Side-chain replacements in a minibinder directed at L-threonylcarbamoyladenylate synthase

The target was L-threonylcarbamoyladenylate synthase from a PVC group bacterium, an enzyme that supplies a precursor for tRNA modification. The binding site consisted mostly of loops, with a few helical residues.

Target sequence, possibly one domain of the protein: MSVPVISILAAPDFEHQVGRAAEALGQGKLVVLPTETVYGAAGVLTQPASLQQLRSLRGSAADAPFTIHLATPEAARQYTGDLSDLGNRMLKKLWPGPVGLVFDVPAERRAAVSRELGVAEPDLYGTDGSITLRCPDEVVAQAVLGKVAGPVALTAVGGASSQSPAAGLASDLDGRVALILDAGPTRYHQPSTIIRVNGDGYQIVRKGVYDERIIERLLRTTILFVCSGNTCRSPMAEAIARHLLADASGVADADLDKKGISVLSAGAFASPGMRATPQGVEAVRAMGADLTQHRSRQLTPELIHQADAIFTMGRGHAMAALSMVPSAKQKVTTLDPTGDIEDPIGGSLELYRDLAGELRRLIENRLKERDLLPERRP

Starting sequence of the 68-residue minibinder: DIEKIIRAKIRAAEGLYKFWYPEWKEKKRLGKPEHKEDIKTQKQALKDFKMFIRFTKRLLKYVIRQSQ

Structure prediction before any mutation:
Amino acid sequence: MSVPVISILAAPDFEHQVGRAAEALGQGKLVVLPTETVYGAAGVLTQPASLQQLRSLRGSAADAPFTIHLATPEAARQYTGDLSDLGNRMLKKLWPGPVGLVFDVPAERRAAVSRELGVAEPDLYGTDGSITLRCPDEVVAQAVLGKVAGPVALTAVGGASSQSPAAGLASDLDGRVALILDAGPTRYHQPSTIIRVNGDGYQIVRKGVYDERIIERLLRTTILFVCSGNTCRSPMAEAIARHLLADASGVADADLDKKGISVLSAGAFASPGMRATPQGVEAVRAMGADLTQHRSRQLTPELIHQADAIFTMGRGHAMAALSMVPSAKQKVTTLDPTGDIEDPIGGSLELYRDLAGELRRLIENRLKERDLLPERRP
Amino acid sequence: DIEKIIRAKIRAAEGLYKFWYPEWKEKKRLGKPEHKEDIKTQKQALKDFKMFIRFTKRLLKYVIRQSQ
Repeated sequence: MSVPVISILAAPDFEHQVGRAAEALGQGKLVVLPTETVYGAAGVLTQPASLQQLRSLRGSAADAPFTIHLATPEAARQYTGDLSDLGNRMLKKLWPGPVGLVFDVPAERRAAVSRELGVAEPDLYGTDGSITLRCPDEVVAQAVLGKVAGPVALTAVGGASSQSPAAGLASDLDGRVALILDAGPTRYHQPSTIIRVNGDGYQIVRKGVYDERIIERLLRTTILFVCSGNTCRSPMAEAIARHLLADASGVADADLDKKGISVLSAGAFASPGMRATPQGVEAVRAMGADLTQHRSRQLTPELIHQADAIFTMGRGHAMAALSMVPSAKQKVTTLDPTGDIEDPIGGSLELYRDLAGELRRLIENRLKERDLLPERRP
Repeated sequence: DIEKIIRAKIRAAEGLYKFWYPEWKEKKRLGKPEHKEDIKTQKQALKDFKMFIRFTKRLLKYVIRQSQ
């Protein structure tokens, strides 16, 4: 008799099938779950039968540490305790996602977690005291993980590069798993990236969906300025902020991204590819900033998600950003706390120069408030 | 106030059109090869601003009627 295979995304009873999977896991049985990378057999490590079955599926690699899969990024701290600033940023920027994170965990914390969960230390931690964690970005896995108590380990099925539809796994896994949840082909068709976090540094220990270039981009601090057309106010603000940060960091403006900082601008109703106004270009040149290469950009949900801080020229622009991404309200702020910054378009160069001076002052204050503007160097 | 916000969006788009229209027209008149990309980009932007103004003025009329 073949193991049940559930086409869960087509099922009219999604929540029931999720509950069925969570119940099987709670009974010490294995369930095959999709992730955005590969399918994996899941088991709860507080269940001795599950642990034994997971090791059996691994064969000769049975002693390797499992990757513990988490319902939320915040759940990592149950296993690790306090994390470094880099560790916290990794959770925030990479999860949910196709990334496993390896943390070193102090002996006292490992012992406490082992006692609390009732799971032997070698079943959670490697011999070096590390743990591998992941919060997957896949709706079925998230739903099941959210209903299961205790640490859930997954082991890949069908090999590390397997992207086979779950139906092809049923004969290979007959008698070894209780259920297969089939969500079709995985998004990436590649293994997860694994990153070891060592205090304030990291090392990619397995290249997967994300390479180092992608990881560096995702980890950058991104500041986004927003106005209407992205040809006057927000391009000027972008150029001024980039220059202030580059100068404080001791690099050329073009090299600021190599210091882990990205500065962007967009317009709430911009037509892409427009130059900045000539008066804006001239006004910021007097401050040492270069706006000559600017091309206007339409504000998008993707830009809003990418940004760590969003400064708008007015309340209308803040409302526009929040209508696109309501969850962004904690990072959207008007640049001037006292009111809207008027559009200088059609005005004199003198008006643009006065605006550049005011933008500089406002930007300095905002950057200092967020500890983004470092101390001046001798 | 929604009405003030919509009026501000119309004024912003009208300002953009008023600034960029003579720029585009002059570059088109001169016909220099180095302006070819800007002429194309500016033409599309002017169409976008005009469409936005038209649509948003209709929205304003609707909002005014609903407040009566």

The starting design met the target with two helices. On binder helix 1, I5 lay against target M319, A13 against F269, L16 against F269 and I345, F19 against T277 and I345, and W20 against T231, M274 and T277. On helix 2, binder T41, Q42 and A45 gathered around target M274, and F52 touched target F269. Binder D38 formed a salt bridge with target R275, and D48 a hydrogen bond with target S271.

All structures and effects on binding were computed with a model rather than measured. A script chose the replacements, and each variant was built on, and compared with, the best design so far. Replacements always refer to binder residues.

(1) The F19->H/T56->F variant was expected to be a weaker binder than the starting design. On helix 1, a smaller, more polar ring replaced the phenyl group lying against target T277 and I345. On helix 2, a large aromatic replaced a threonine that had no consistent target contact. The variant could not be placed reliably on the target, and the effects of the two replacements could not be separated.

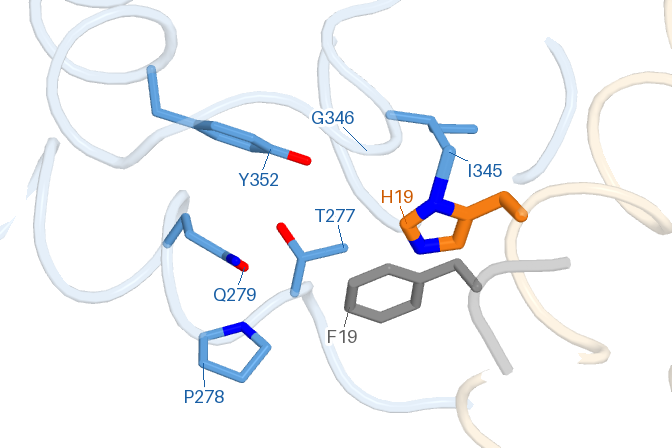
Binder F19->H near target T277 and I345, with the old side chain in gray, the new one in orange and target residues in blue. The close-ups each come from a single predicted structure, whose polar contacts are dashed; the text counts only contacts that most of the models share.

(2) W20->Y/F52->H was predicted to diminish binding. The tryptophan had spanned target T231, M274 and T277, while the phenylalanine had met target F269. No dependable bound structure was obtained. Both replacements reduced the nonpolar surface available for packing, so either could have contributed.

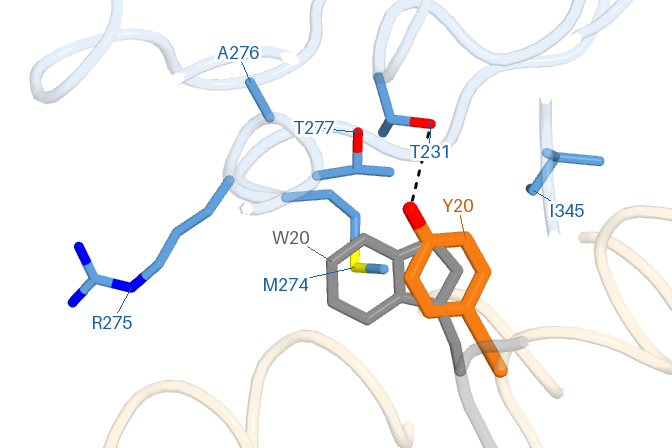
Binder W20->Y beside target T231, M274 and T277.

(3) Weaker binding was also predicted for Q42->I/T56->F. Binder Q42 had rested against target M274, and isoleucine exchanged its flexible, polar side chain for one branched near the backbone. The new contacts were uncertain and offered no explanation. As in variant 1, the separate effect of T56->F was unknown.

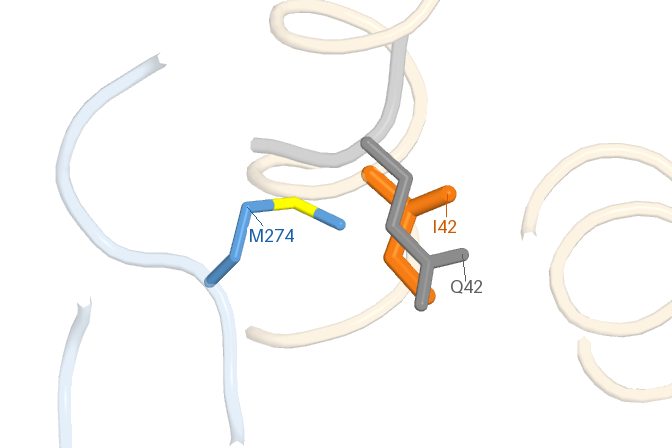
Binder Q42->I next to target M274.

(4) A13->L/A45->I gave a variant expected to bind more weakly. Binder A13 on helix 1 had touched target F269, and A45 on helix 2 had touched target M274. An alanine in contact usually means that the helix lies close to its partner, so larger side chains may have crowded the interface. There was no reliable model of the complex to confirm this.

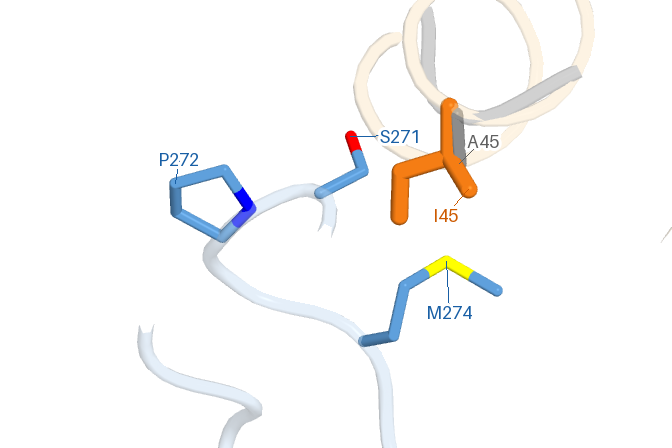
Binder A45->I, laid onto the earlier design's pose, with target S271, P272 and M274.

(5) At the same positions, A13->P/A45->K was predicted to diminish binding. Proline lacks a backbone amide hydrogen and could have disturbed helix 1 beside target F269. Lysine introduced a long, charged side chain where a methyl group had met target M274. Either effect was plausible, but the bound arrangement remained unresolved.

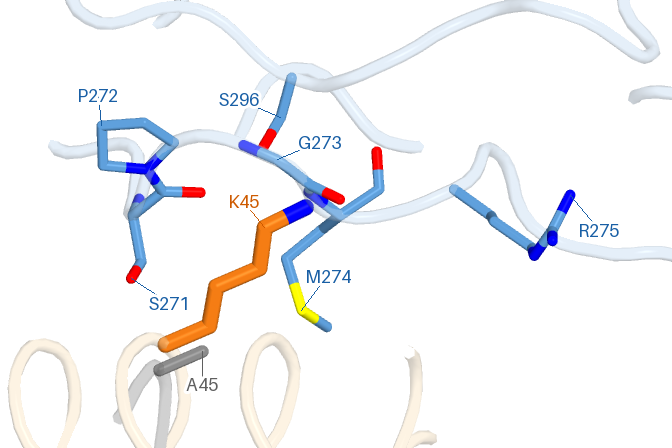
Binder A45->K, superimposed on the earlier design's pose, near target S271, G273, M274 and R275.

(6) With L16->S alone, the design was expected to be a weaker binder. This helix 1 leucine had bridged the hydrophobic side chains of target F269 and I345. Although the variant could not be positioned with confidence, serine was probably too short and polar to do the same.

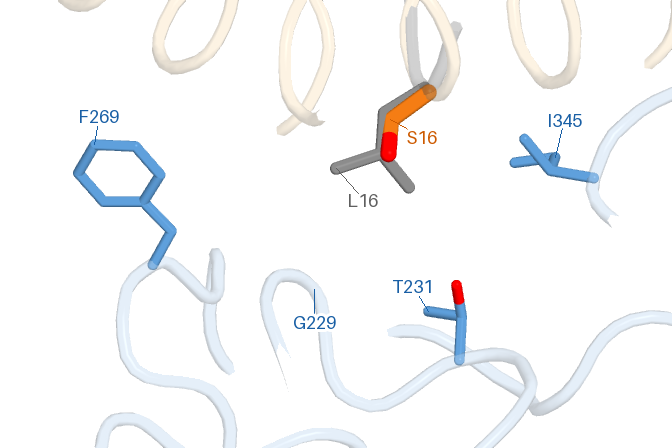
Binder L16->S with target T231, F269 and I345.

(7) Diminished binding was predicted for F19->L/A45->T. Leucine kept position 19 hydrophobic but removed the flat ring facing target T277 and I345. Threonine added a branched side chain, less favorable in a helix than alanine, beside target M274. No trustworthy complex emerged, and the loss could not be assigned to either replacement.

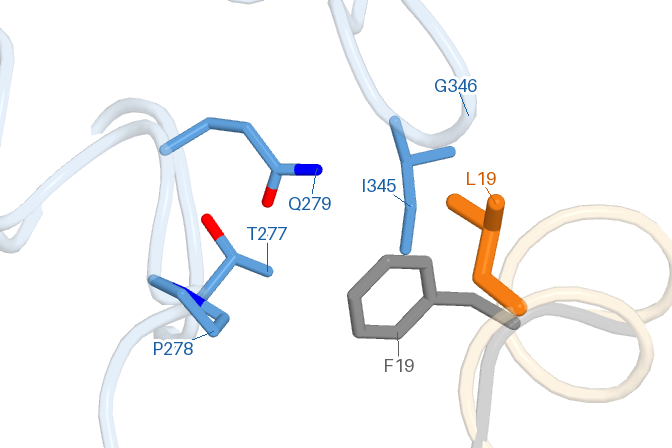
Binder F19->L, laid onto the earlier design's pose, near target T277, P278 and I345.

(8) F19->Y was predicted to leave binding essentially unchanged. Tyrosine preserved the contacts with target T277 and I345, reached G346 and formed a hydrogen bond with Q279. The added contacts brought no clear predicted benefit, perhaps because a hydroxyl gives up interactions with water to make such a bond. The starting design remained the best design so far.

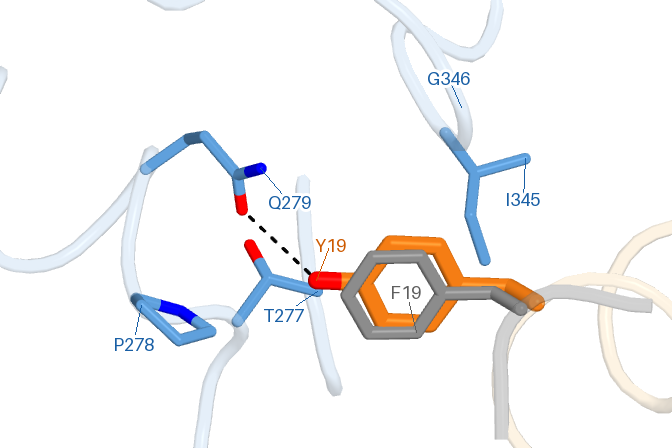
Binder F19->Y among target T277, Q279, I345 and G346.

(9) The L16->V variant was expected to be a weaker binder. Valine is nonpolar, but it is shorter than the leucine that had reached target F269 and I345, and less suited to a helix. Its contacts could not be established. Together with variant 6, the result suggested that position 16 depended on leucine's length and shape, and that hydrophobicity alone was insufficient.

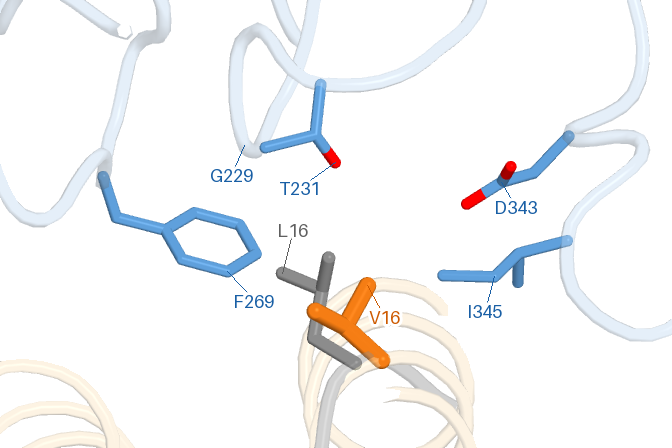
Binder L16->V, overlaid on the earlier design's pose, with target F269, D343 and I345.

(10) F19->Q was predicted to diminish binding. A flexible amide replaced the ring that had lain against target T277 and I345, and the variant had no well-defined placement. Since tyrosine was tolerated, while variants carrying histidine, leucine or glutamine fared worse, a six-membered aromatic ring appeared to suit this position. Histidine and leucine, however, had been tested only alongside other replacements.

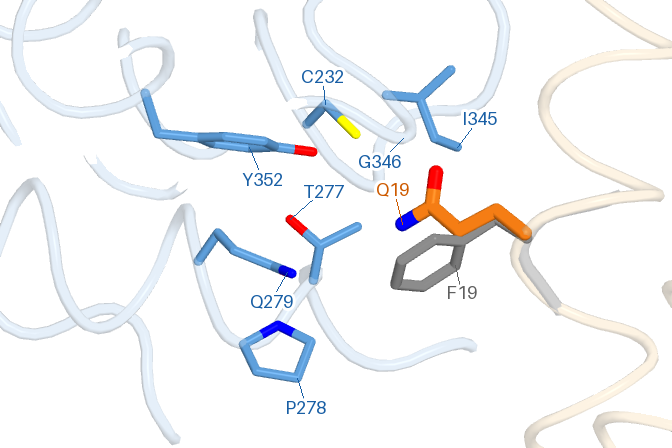
Binder F19->Q, laid onto the earlier design's pose, near target T277, Q279 and I345.

(11) For Q42->F, the prediction was weaker binding. Aromatic rings often pack well against methionine, but there was no reliable structure to show whether this one kept the glutamine's contact with target M274. Considered with variant 3, the position may have accommodated a flexible, polar side chain more readily than a bulky hydrophobic one. The starting design was retained.

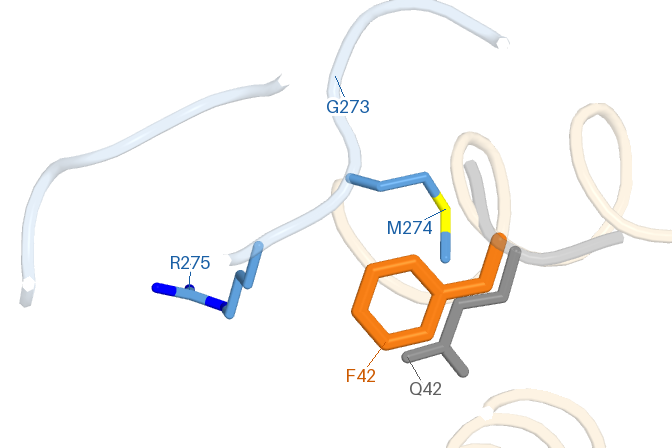
Binder Q42->F beside target G273, M274 and R275.

(12) K9->F was predicted to boost binding greatly. The lysine on helix 1 had made no persistent target contact, whereas phenylalanine lay against target A268, F269, G316 and H317. Binder I5, one turn away, also gained contact with target G316. The ring probably filled unused space between a target loop and helix, burying surface that a charged, mobile lysine could not. This variant became the best design so far.

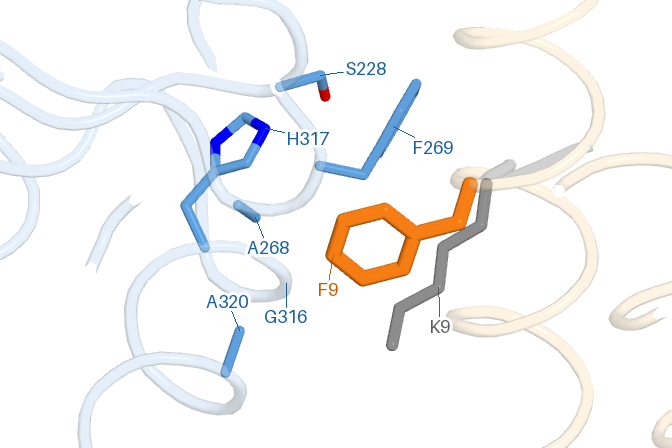
Binder K9->F among target A268, F269, G316 and H317.

(13) W20->Y/F52->H, now made in the design carrying F9, was again expected to give a weaker binder. In that design, W20 touched target T231, M274, A276 and T277, of which tyrosine kept only T231 and M274. Binder H52 still met target F269, as phenylalanine had. The smaller reach of tyrosine offered one explanation and the polarity of histidine another. Neither replacement was kept.

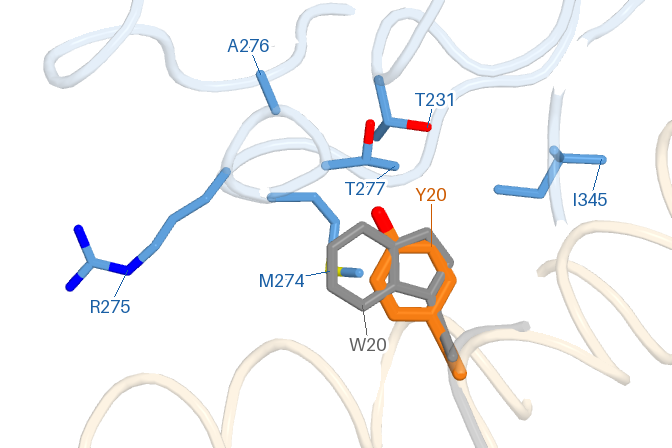
Binder W20->Y with target T231, M274, A276 and T277.

(14) The F49->Y/T56->F variant was expected to be a stronger binder. On helix 2, F56 reached target F269, where threonine had made no lasting contact. Position 49 stayed peripheral, grazing target F269 and S271 as phenylalanine and T231, S271 and M274 as tyrosine. Binder F52 gained target A270, while F9 lost target A268, and both A13 and L16 lost target F269. The new aromatic contact was a plausible source of the gain, but neither replacement was tested alone, and T56->F had also appeared in the unfavorable variants 1 and 3. Both were carried forward with F9 in the best design so far.

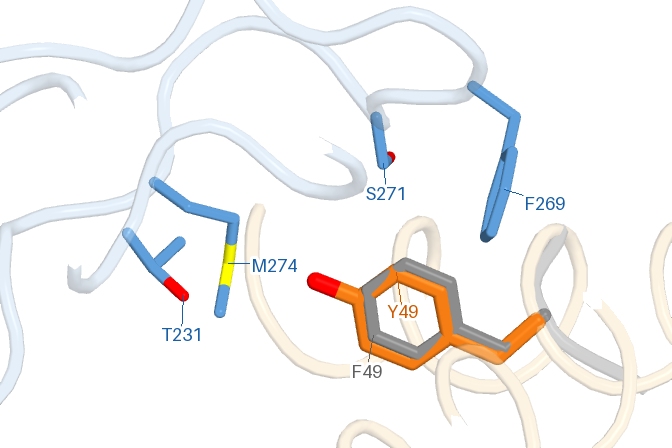
Binder F49->Y near target T231, F269, S271 and M274.

(15) A45->T/F56->Y was predicted to diminish binding sharply. Threonine retained target M274 and added S271, while Y56 only brushed target F269. Binder A13 regained target F269, but packing was lost between binder F19 and target P278, W20 and target A276, and D48 and target S271. Extra bulk at position 45 may have shifted the binder, consistent with variants 4, 5 and 7, or the new hydroxyl may have drawn ring 56 away from its partner. The variant was set aside.

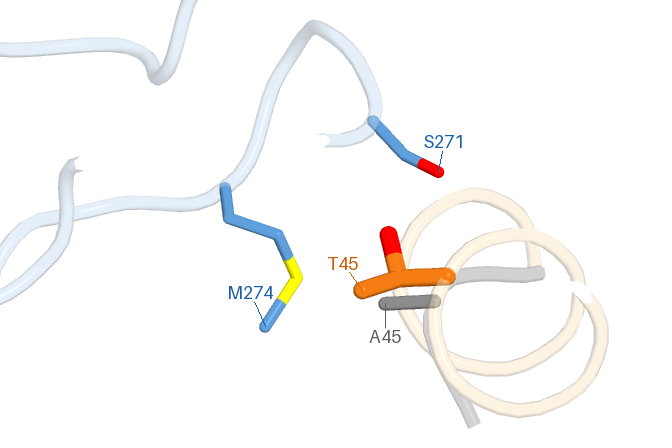
Binder A45->T beside target S271 and M274.

(16) Little change in binding was predicted for Y17->F. Neither side chain at this helix 1 position made a consistent contact with the target, so the hydroxyl probably had no role at the interface. The replacement was not adopted.

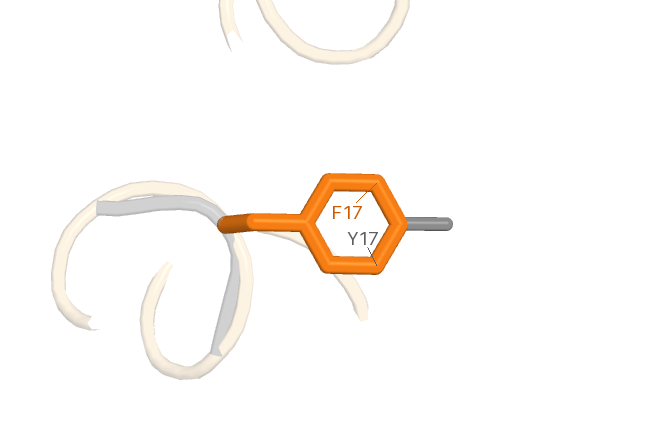
Binder Y17->F, with no target residue close enough to be drawn.

The best design overall was variant 14, which carried K9->F/F49->Y/T56->F. It was expected to be a far stronger binder than the starting design, and its interface was predicted with confidence.

Final sequence: DIEKIIRAFIRAAEGLYKFWYPEWKEKKRLGKPEHKEDIKTQKQALKDYKMFIRFFKRLLKYVIRQSQ

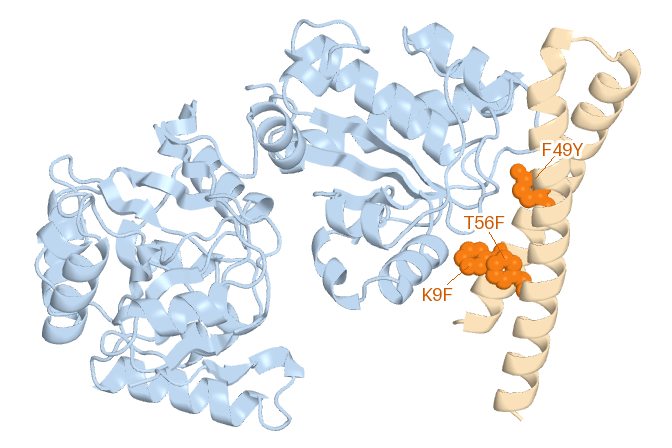
The final complex, with the target in pale blue, the binder in pale orange and the side chains of K9->F/F49->Y/T56->F as orange spheres.

Taken together, the predictions favored nonpolar, largely aromatic packing around target F269, supplied by binder F9, A12, F52 and F56. The clearest evidence was for phenylalanine at position 9, which also reached target G316 and H317, while F56 was supported only in combination with Y49. Further along helix 1, they favored leucine at 16 against target I345, phenylalanine or tyrosine at 19 against T277 and I345, and probably tryptophan at 20 across T231, M274, A276 and T277. Binder I2 and I5 against target M319, the D38 salt bridge to target R275 and the D48 hydrogen bond to target S271 also belonged to the modelled interface, but were never varied.

Beside target M274, the predictions favored keeping binder Q42 and the small A45. They argued against shortening residue 16, removing the six-membered ring at 19 or placing a bulky hydrophobic group at 42. On the less direct evidence of paired replacements, they also disfavored leucine or proline at 13, tyrosine at 20, larger side chains at 45 and more polar rings at 52 and 56.